Shaping a minibinder against a DUF3558 domain-containing protein

A binder that covers a mixed surface has to shield the nonpolar side chains while offering partners to the polar groups that lose their water. The site on this DUF3558 domain-containing protein from Streptomycetaceae posed that problem, with aliphatic, aromatic and acidic residues interspersed across strands, loops and a helical stretch. All structures and outcomes here were computed, not measured, and real binding may differ.

The target sequence was: MRIPPNRRTSLPALAIMGALLSGCSGSTHSATDPLKHPCTLLDTAEGRAVVQPSTGSGEEIVNHEVSECAHKEADLYVALAHAPYTRTSFQHVVDGTWGNRPAVRKPGLGDAAYGFRESGHEPALLDVLKGDRLVQITAPTLATAERTARAVLQGLA

The starting design, a helical minibinder of 77 residues, was: MSAAEKKKKRLNSLLEEFKKAAKEPKSAIRARRIARIFLGAAEQLAELTGDDEELKKFRDERLKEFKETLEKIEKSE

Co-folded model of the target and the binder:
């Protein structure tokens, strides 16, 4: 049930003894494009931990502008904007009119990161900029969002 | 296509995705995420606007529609 293989049936070389041959010859490390398959960013030991109690690979919701991985059972969501961001346009995302909670700077996550602590029935939010990639994470707690960011950013390196 | 035209198309597309998500009951969280990305895209277009009144009007009209949709989401809670 690995996410990438379900749409990509290994190299079609030959079905003989099949799968075994294509897996080893891939040579591409995590060749999956996270803009097409954002849930693969959580297909790691750290990702599986943060998506508990979710047991599946997540739901991928992808369009021309946003790629999202949703684990509804964990209230965990990871979104990648397709367009590039600058530090300035990233700050406008952080300062958006919906930011009724104070932004908390999170040094050491990507090039810039700001978190918004969970409050009442509102989940935690975390905005991360790495290179020109905007990553937006929603999670039950800010701590979980930060753990998720660390897992996701490894796949964006 | 010019950089401005690309950003205009992206802003329209994000606005439409936001409005679609806003109509889905279980997608309120997704709608809020798209809304924040839309605001960033509006700023990217603003960086190109300068003295171009047509680009400014284009952006302002989308921001107005965005704000109206956002208010509906907040009232439905």
């Amino acid at each position: 049930m690995r996410i990438p293989p379900n749409r990509r049936t290994s190299l079609p070389a030959l079905a003989i003894m099949g799968a075994l041959l294509s897996g080893c010859s891939g040579s591409t490390h995590s060749a999956t494009d996270p803009l097409k398959h954002p849930c693969t960013l959580l297909d790691t030991a750290e990702g599986r931990a943060v998506v508990q109690p979710s047991t599946g690979s997540g739901e991928e919701i992808v369009n021309h502008e946003v790629s999202e991985c949703a684990h509804k059972e964990a209230d965990l969501y990871v979104a990648l904007a397709h367009a590039p961001y600058t530090r300035t346009s990233f700050q406008h995302v952080v300062d958006g009119t919906w930011g009724n909670r104070p932004a908390v700077r999170k040094p050491g996550l990507g090039d810039a990161a700001y978190g918004f602590r969970e409050s009442g029935h509102e989940p935690a939010l975390l905005d991360v900029l790495k290179g020109d990639r905007l990553v937006q994470i929603t999670a039950p707690t800010l701590a979980t969002a930060e753990r998720t960011a660390r897992a996701v950013l490894q796949g964006l390196a | 296509m010019s950089a401005a035209e690309k950003k205009k198309k992206r802003l329209n597309s994000l606005l439409e995705e936001f409005k679609k998500a806003a109509k889905e009951p279980k997608s309120a969280i997704r709608a809020r995420r798209i809304a924040r990305i839309f605001l960033g895209a509006a700023e990217q277009l603003a960086e190109l606007t300068g003295d171009d009144e047509e680009l400014k009007k284009f952006r302002d009209e989308r921001l107005k529609e965005f704000k109206e949709t956002l208010e509906k989401i907040e009232k439905s809670e």

The binder's first helix lay along the target's N63, E65 and A83. Its second helix made most of the contacts, including salt bridges from R30 and R33 to the target's E68 and from R36 to the target's D127, and its third reached the target's W98. Each mutant was made from the current lead, the best design up to that point, and compared with it. Changes always refer to binder residues.

The first mutant, Q44I, replaced a second-helix glutamine that rested against the target's S89. Predicted binding was weaker, and the change was dropped. The mutant could not be placed reliably on the target, but isoleucine may have been a poor neighbor for a serine hydroxyl, to which it cannot hydrogen-bond.

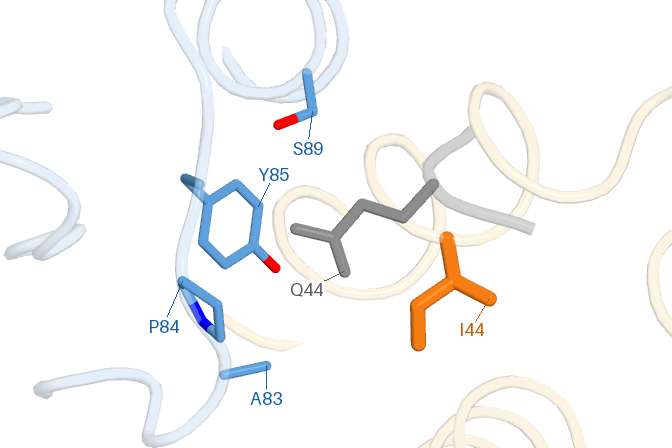
Q44I is laid onto the earlier design's pose, with the old side chain in gray, the new one in orange and target residues A83, P84, Y85 and S89 in blue. Throughout, dashed lines are the polar contacts of just the one model drawn; only those that persist from model to model count as bonds in the text.

F18Y+L70M altered a first-helix phenylalanine with no consistent target contact and a third-helix leucine that touched the target's W98. Computed binding stayed about level, so the starting design remained the current lead. No dependable pose emerged to show whether both changes were harmless or one offset the other.

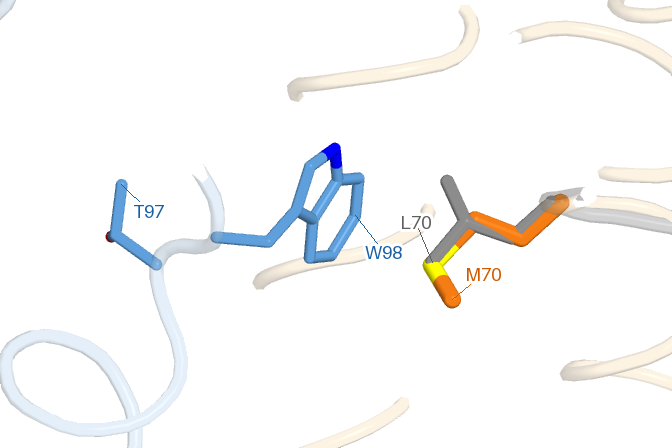
L70M is shown with target residues T97 and W98.

In E17D+A35R, the old first-helix glutamate had hydrogen-bonded to the target's N63, and the old second-helix alanine had sat against the target's W98. The calculation disfavored the pair, which was set aside. Its binding geometry was uncertain. The shorter aspartate might have fallen short of its partner, the arginine might have crowded the tryptophan, or both.

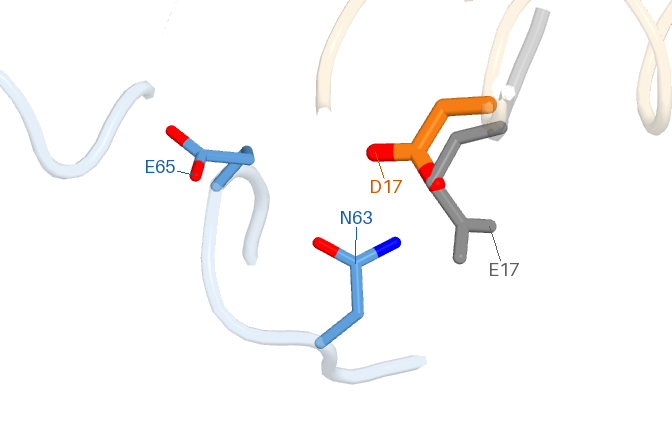
E17D is laid onto the earlier design's pose near target residues N63 and E65.

G40A added a methyl group to a second-helix glycine that only grazed the target's V93. Predicted binding was stronger, and this mutant became the current lead. The alanine nestled against the target's H92 and V93. Elsewhere, the binder's R10 gained a salt bridge to the target's E65 and a hydrogen bond to its Y85, while the binder's R33 left the target's Y77. The methyl probably filled a small gap, and alanine also tends to steady a helix better than glycine does.

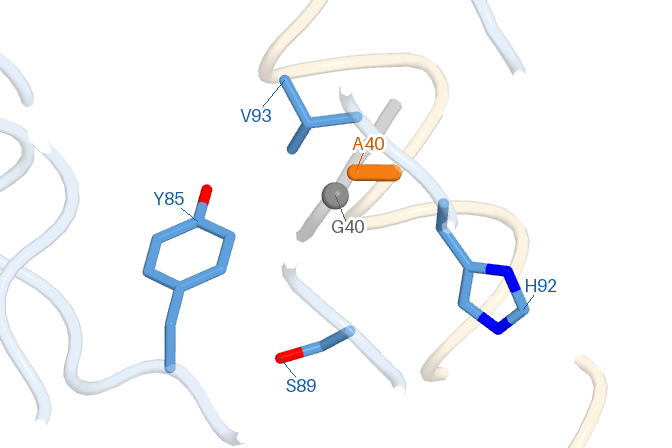
G40A is shown with target residues Y85, S89, H92 and V93.

I37F put an aromatic ring where a second-helix isoleucine met the target's Q136. Computed binding went down, and isoleucine stayed. The prediction did not settle on a pose, though a rigid ring may have been too large for the space against the target's strands.

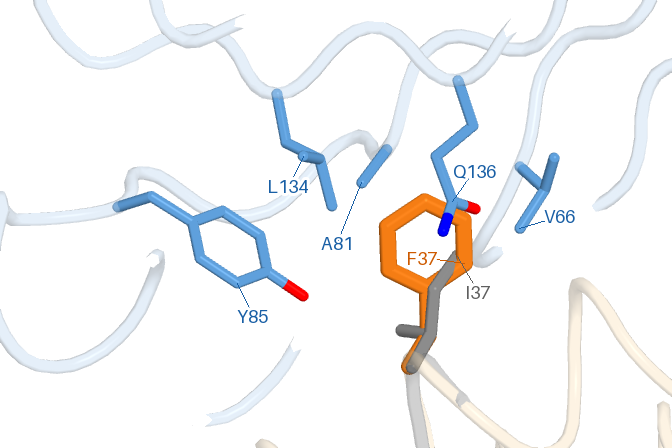
I37F is laid onto the earlier design's pose among target residues V66, A81, Y85, L134 and Q136.

I29F made the same substitution earlier in that helix, where isoleucine leaned on the target's Y77. Predicted binding was far weaker, and the change was discarded. With no trustworthy pose, crowding was only a plausible explanation. A nearby tyrosine does not guarantee that a new ring has room to stack.

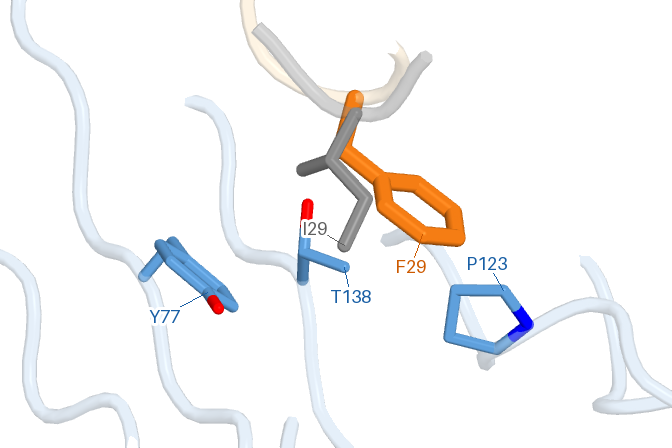
I29F is laid onto the earlier design's pose near target residues Y77, P123 and T138.

R32K exchanged one positive side chain for another at a second-helix position lying against the target's W98. The calculation favored it, and it was carried forward. Lysine kept the tryptophan contact, while the binder's L39 lost its own contact with that ring. These contacts did not explain the gain.

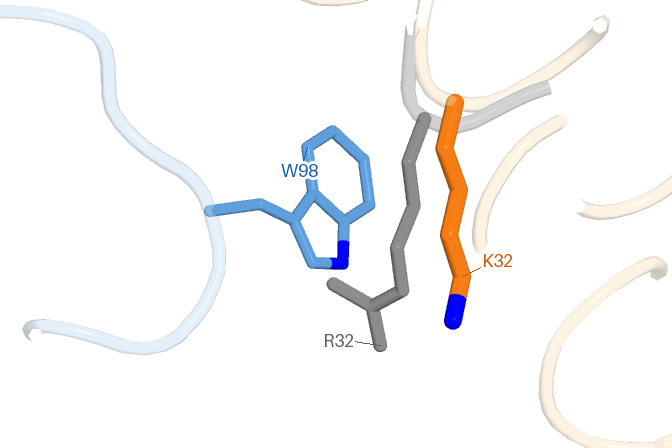
R32K is shown beside target residue W98.

I37S+L70W shrank the isoleucine touching the target's Q136 and enlarged the leucine touching its W98. Computed binding fell sharply, leaving the current lead in place. The complex could not be modelled with confidence. Serine may have removed useful nonpolar surface and tryptophan may have caused a clash, but their effects could not be separated.

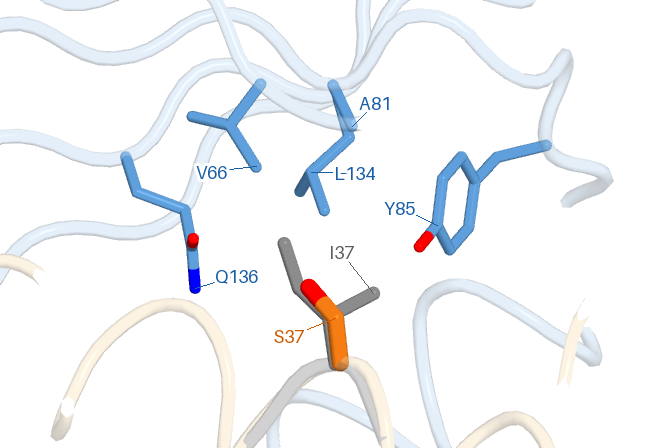
I37S is laid onto the earlier design's pose among target residues V66, A81, Y85, L134 and Q136.

A40N introduced an amide where alanine sat against the target's H92 and V93. It was strongly disfavored by the calculation, and alanine was retained. No reliable pose was found. Asparagine was probably too large for the gap, and burying its amide without partners would have added a further cost.

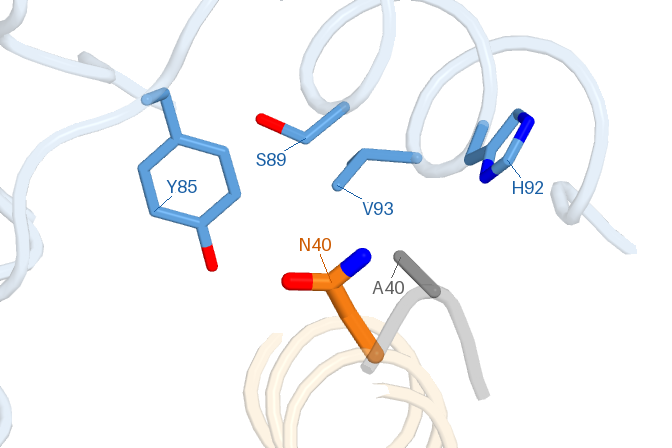
A40N is shown with target residues Y85, S89, H92 and V93.

R10H replaced a first-helix arginine that touched the target's A83 and hydrogen-bonded to its Y85. Computed binding went up, making this the current lead. Histidine still touched A83 but directed its hydrogen bond to the target's E65. The compact ring may have suited the space between these loops, with less flexibility to lose on binding than arginine.

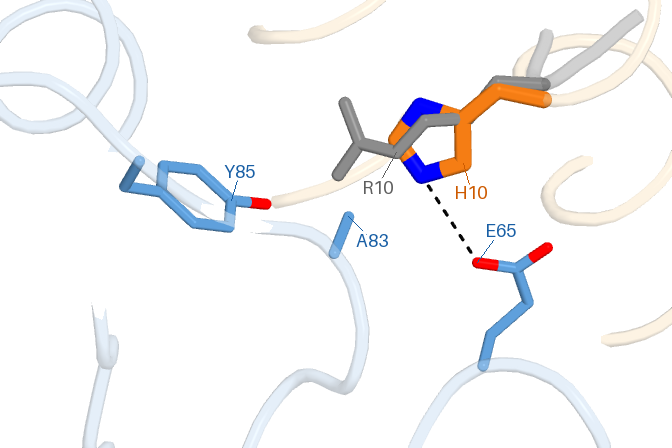
R10H is shown with target residues E65, A83 and Y85.

I37L swapped isoleucine, by then in contact with the target's L134 and Q136, for its isomer. Predicted binding was stronger, and the change was kept. Leucine retained Q136 and met the target's V93 in place of L134. Since size and nonpolar character were preserved, the benefit probably came from moving the branch point outward, perhaps helped by leucine's greater preference for helices.

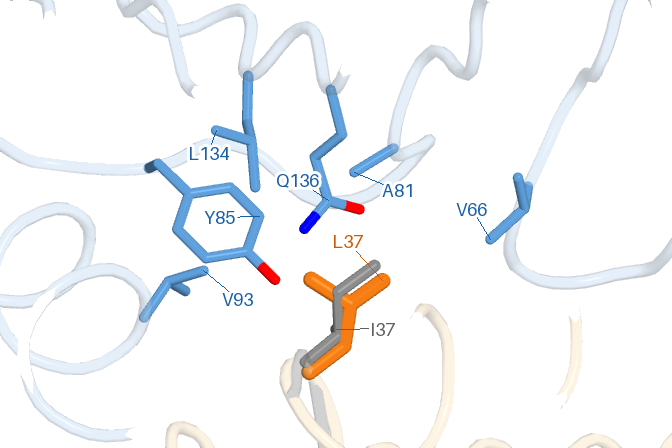
I37L is shown among target residues V66, A81, Y85, V93, L134 and Q136.

A40L placed a longer aliphatic side chain where alanine met the target's H92 and V93. Computed binding dropped steeply, and the mutant was rejected. Leucine reached the target's Y85, S89 and H92 but no longer V93. The binder's H10 gained close contact with the target's E65, while the binder's E17, R30 and R33 lost contacts with the target's E65, I61 and A79, respectively. Such distant losses suggested that the extra bulk shifted the whole binder. Together with A40N, this pointed to a size limit regardless of polarity.

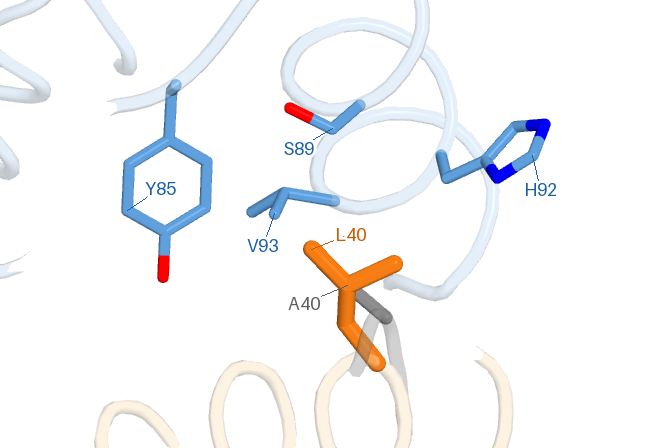
A40L is shown with target residues Y85, S89, H92 and V93.

L39N made a polar residue of a second-helix leucine that just brushed the target's G96. Predicted binding was essentially unchanged, and leucine stayed. Asparagine was equally peripheral, although the binder's R36 picked up contacts with the target's V93 and W98. Position 39 seemed to contribute little directly.

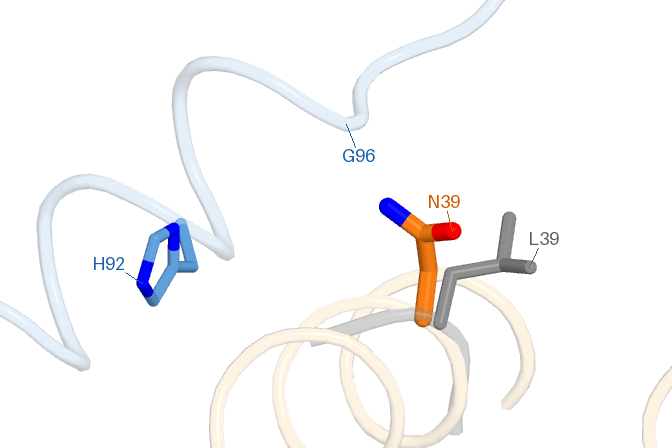
L39N is shown with target residues H92 and G96.

L14H changed a first-helix leucine that lay against the target's E65. The calculation disfavored it heavily, so it was not adopted. Histidine still touched E65, and the binder's R30 gained a salt bridge to the target's E68. However, the binder's H10 lost its hydrogen bond to E65, and its E17 lost close contact with the target's N63 and E65. The polar ring probably disturbed the seating of the first helix along this loop.

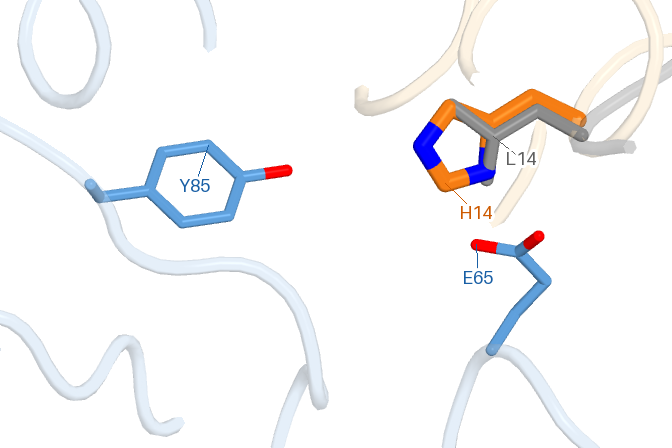
L14H is shown with target residues E65 and Y85.

I29Q+Q44E altered opposite ends of the second helix, where isoleucine touched the target's Y77 and T138 and glutamine touched its S89. Computed binding rose, and both changes entered the current lead. The new Q29 lay against the target's P123, and E44 added a hydrogen bond to S89. The binder's R33 traded contact with the target's A79 for Y77 and gained a hydrogen bond to the target's T138 and a backbone hydrogen bond with its Q136. Glutamine may have made room for that arginine, or glutamate may have secured the far end, but neither change was tested alone.

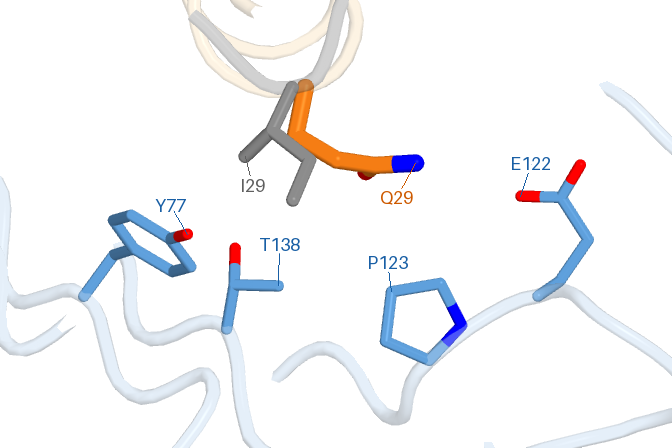
I29Q is shown with target residues Y77, E122, P123 and T138.

E43A trimmed a second-helix glutamate that rested on the target's H92. The calculation showed no real preference, and glutamate was retained. Alanine still touched the histidine, suggesting that this contact did not need the carboxylate.

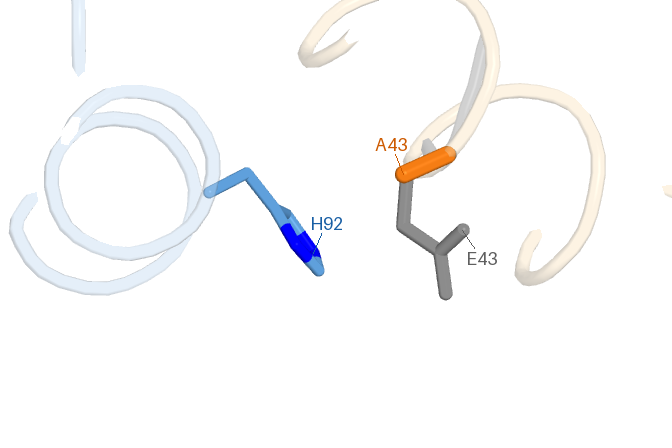
E43A is shown beside target residue H92.

K6E reversed the charge of a first-helix lysine that had no lasting contact with the target. Computed binding held about steady, and the change was not kept. Glutamate also stayed clear of the target. The binder's H10 and E44 lost close contact with the target's A83 and S89, respectively, apparently at little cost.

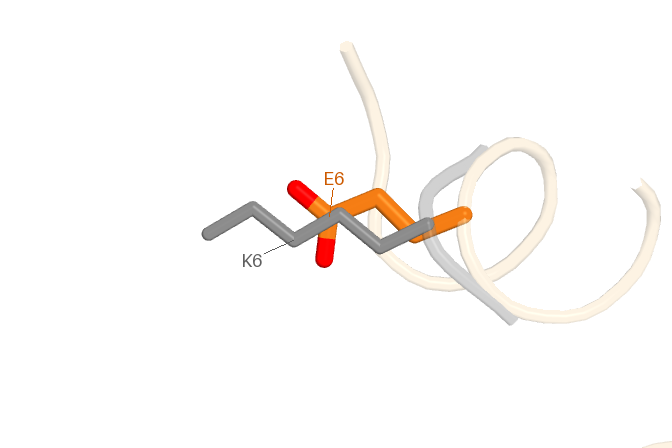
K6E is shown with no target residue close enough to be drawn.

K32I removed the charge from a lysine that by then formed a salt bridge with the target's E122. Predicted binding was about the same, so lysine remained. Isoleucine lay against the target's W98 instead, and the binder's R36 lost close contact with the target's V93. The nonpolar contact may have roughly compensated for the missing salt bridge.

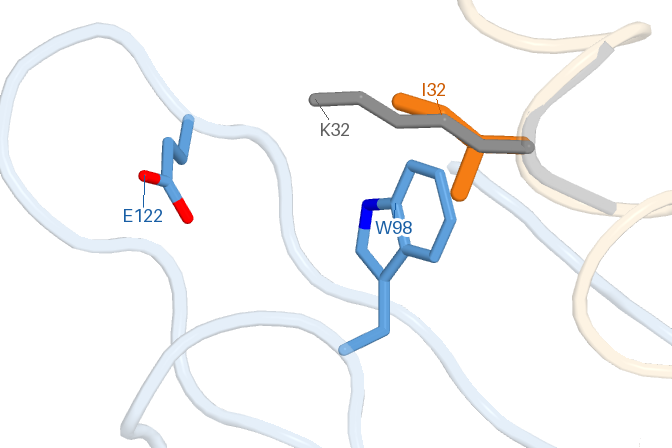
K32I is shown with target residues W98 and E122.

The best design overall carried R10H+I29Q+R32K+I37L+G40A+Q44E. Its predicted binding was far stronger than that of the starting design, and its interface was modelled with confidence.

Its sequence was: MSAAEKKKKHLNSLLEEFKKAAKEPKSAQRAKRIARLFLAAAEELAELTGDDEELKKFRDERLKEFKETLEKIEKSE

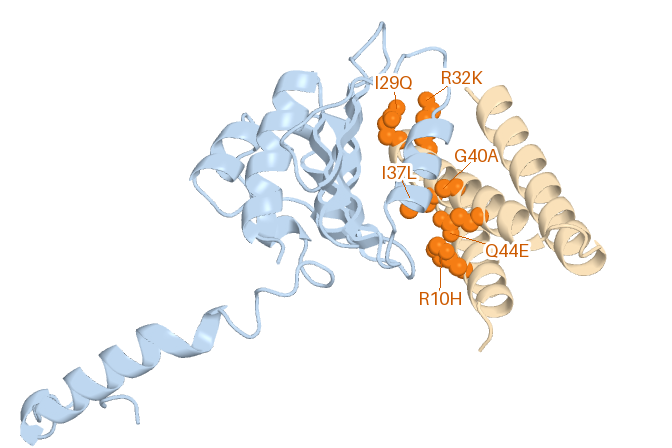
The whole final complex is shown with the target in pale blue, the binder in pale orange and the side chains that differ from the start as orange spheres.

Taken together, the predictions favored a binder whose second helix fitted closely around the target's V93, with a small alanine at position 40 and a leucine at 37. Binder arginines supplied much of the modelled polar network, R30 and R33 pairing with the target's E68 and R36 with its D127, although none of these was varied. The binder's A35, L39, F66 and L70 gathered around the target's W98. Glutamine at 29 and glutamate at 44 were favored as a pair, while at 32 lysine was preferred to arginine and isoleucine did about as well as lysine. On the first helix, the favored arrangement was histidine at 10 and leucine at 14, with the binder's S13 and E17 hydrogen-bonding to the target loop from N63 to E65.

Binder positions 6, 39 and 43 tolerated the changes tried. The predictions argued against side chains larger than alanine at 40, phenylalanine at 29 or 37, histidine at 14 and isoleucine at 44, as well as the pairs E17D+A35R and I37S+L70W. Above all, they favored nonpolar side chains sized to the available space at the center of the interface, surrounded by polar ones able to reach the target's acids and hydroxyls.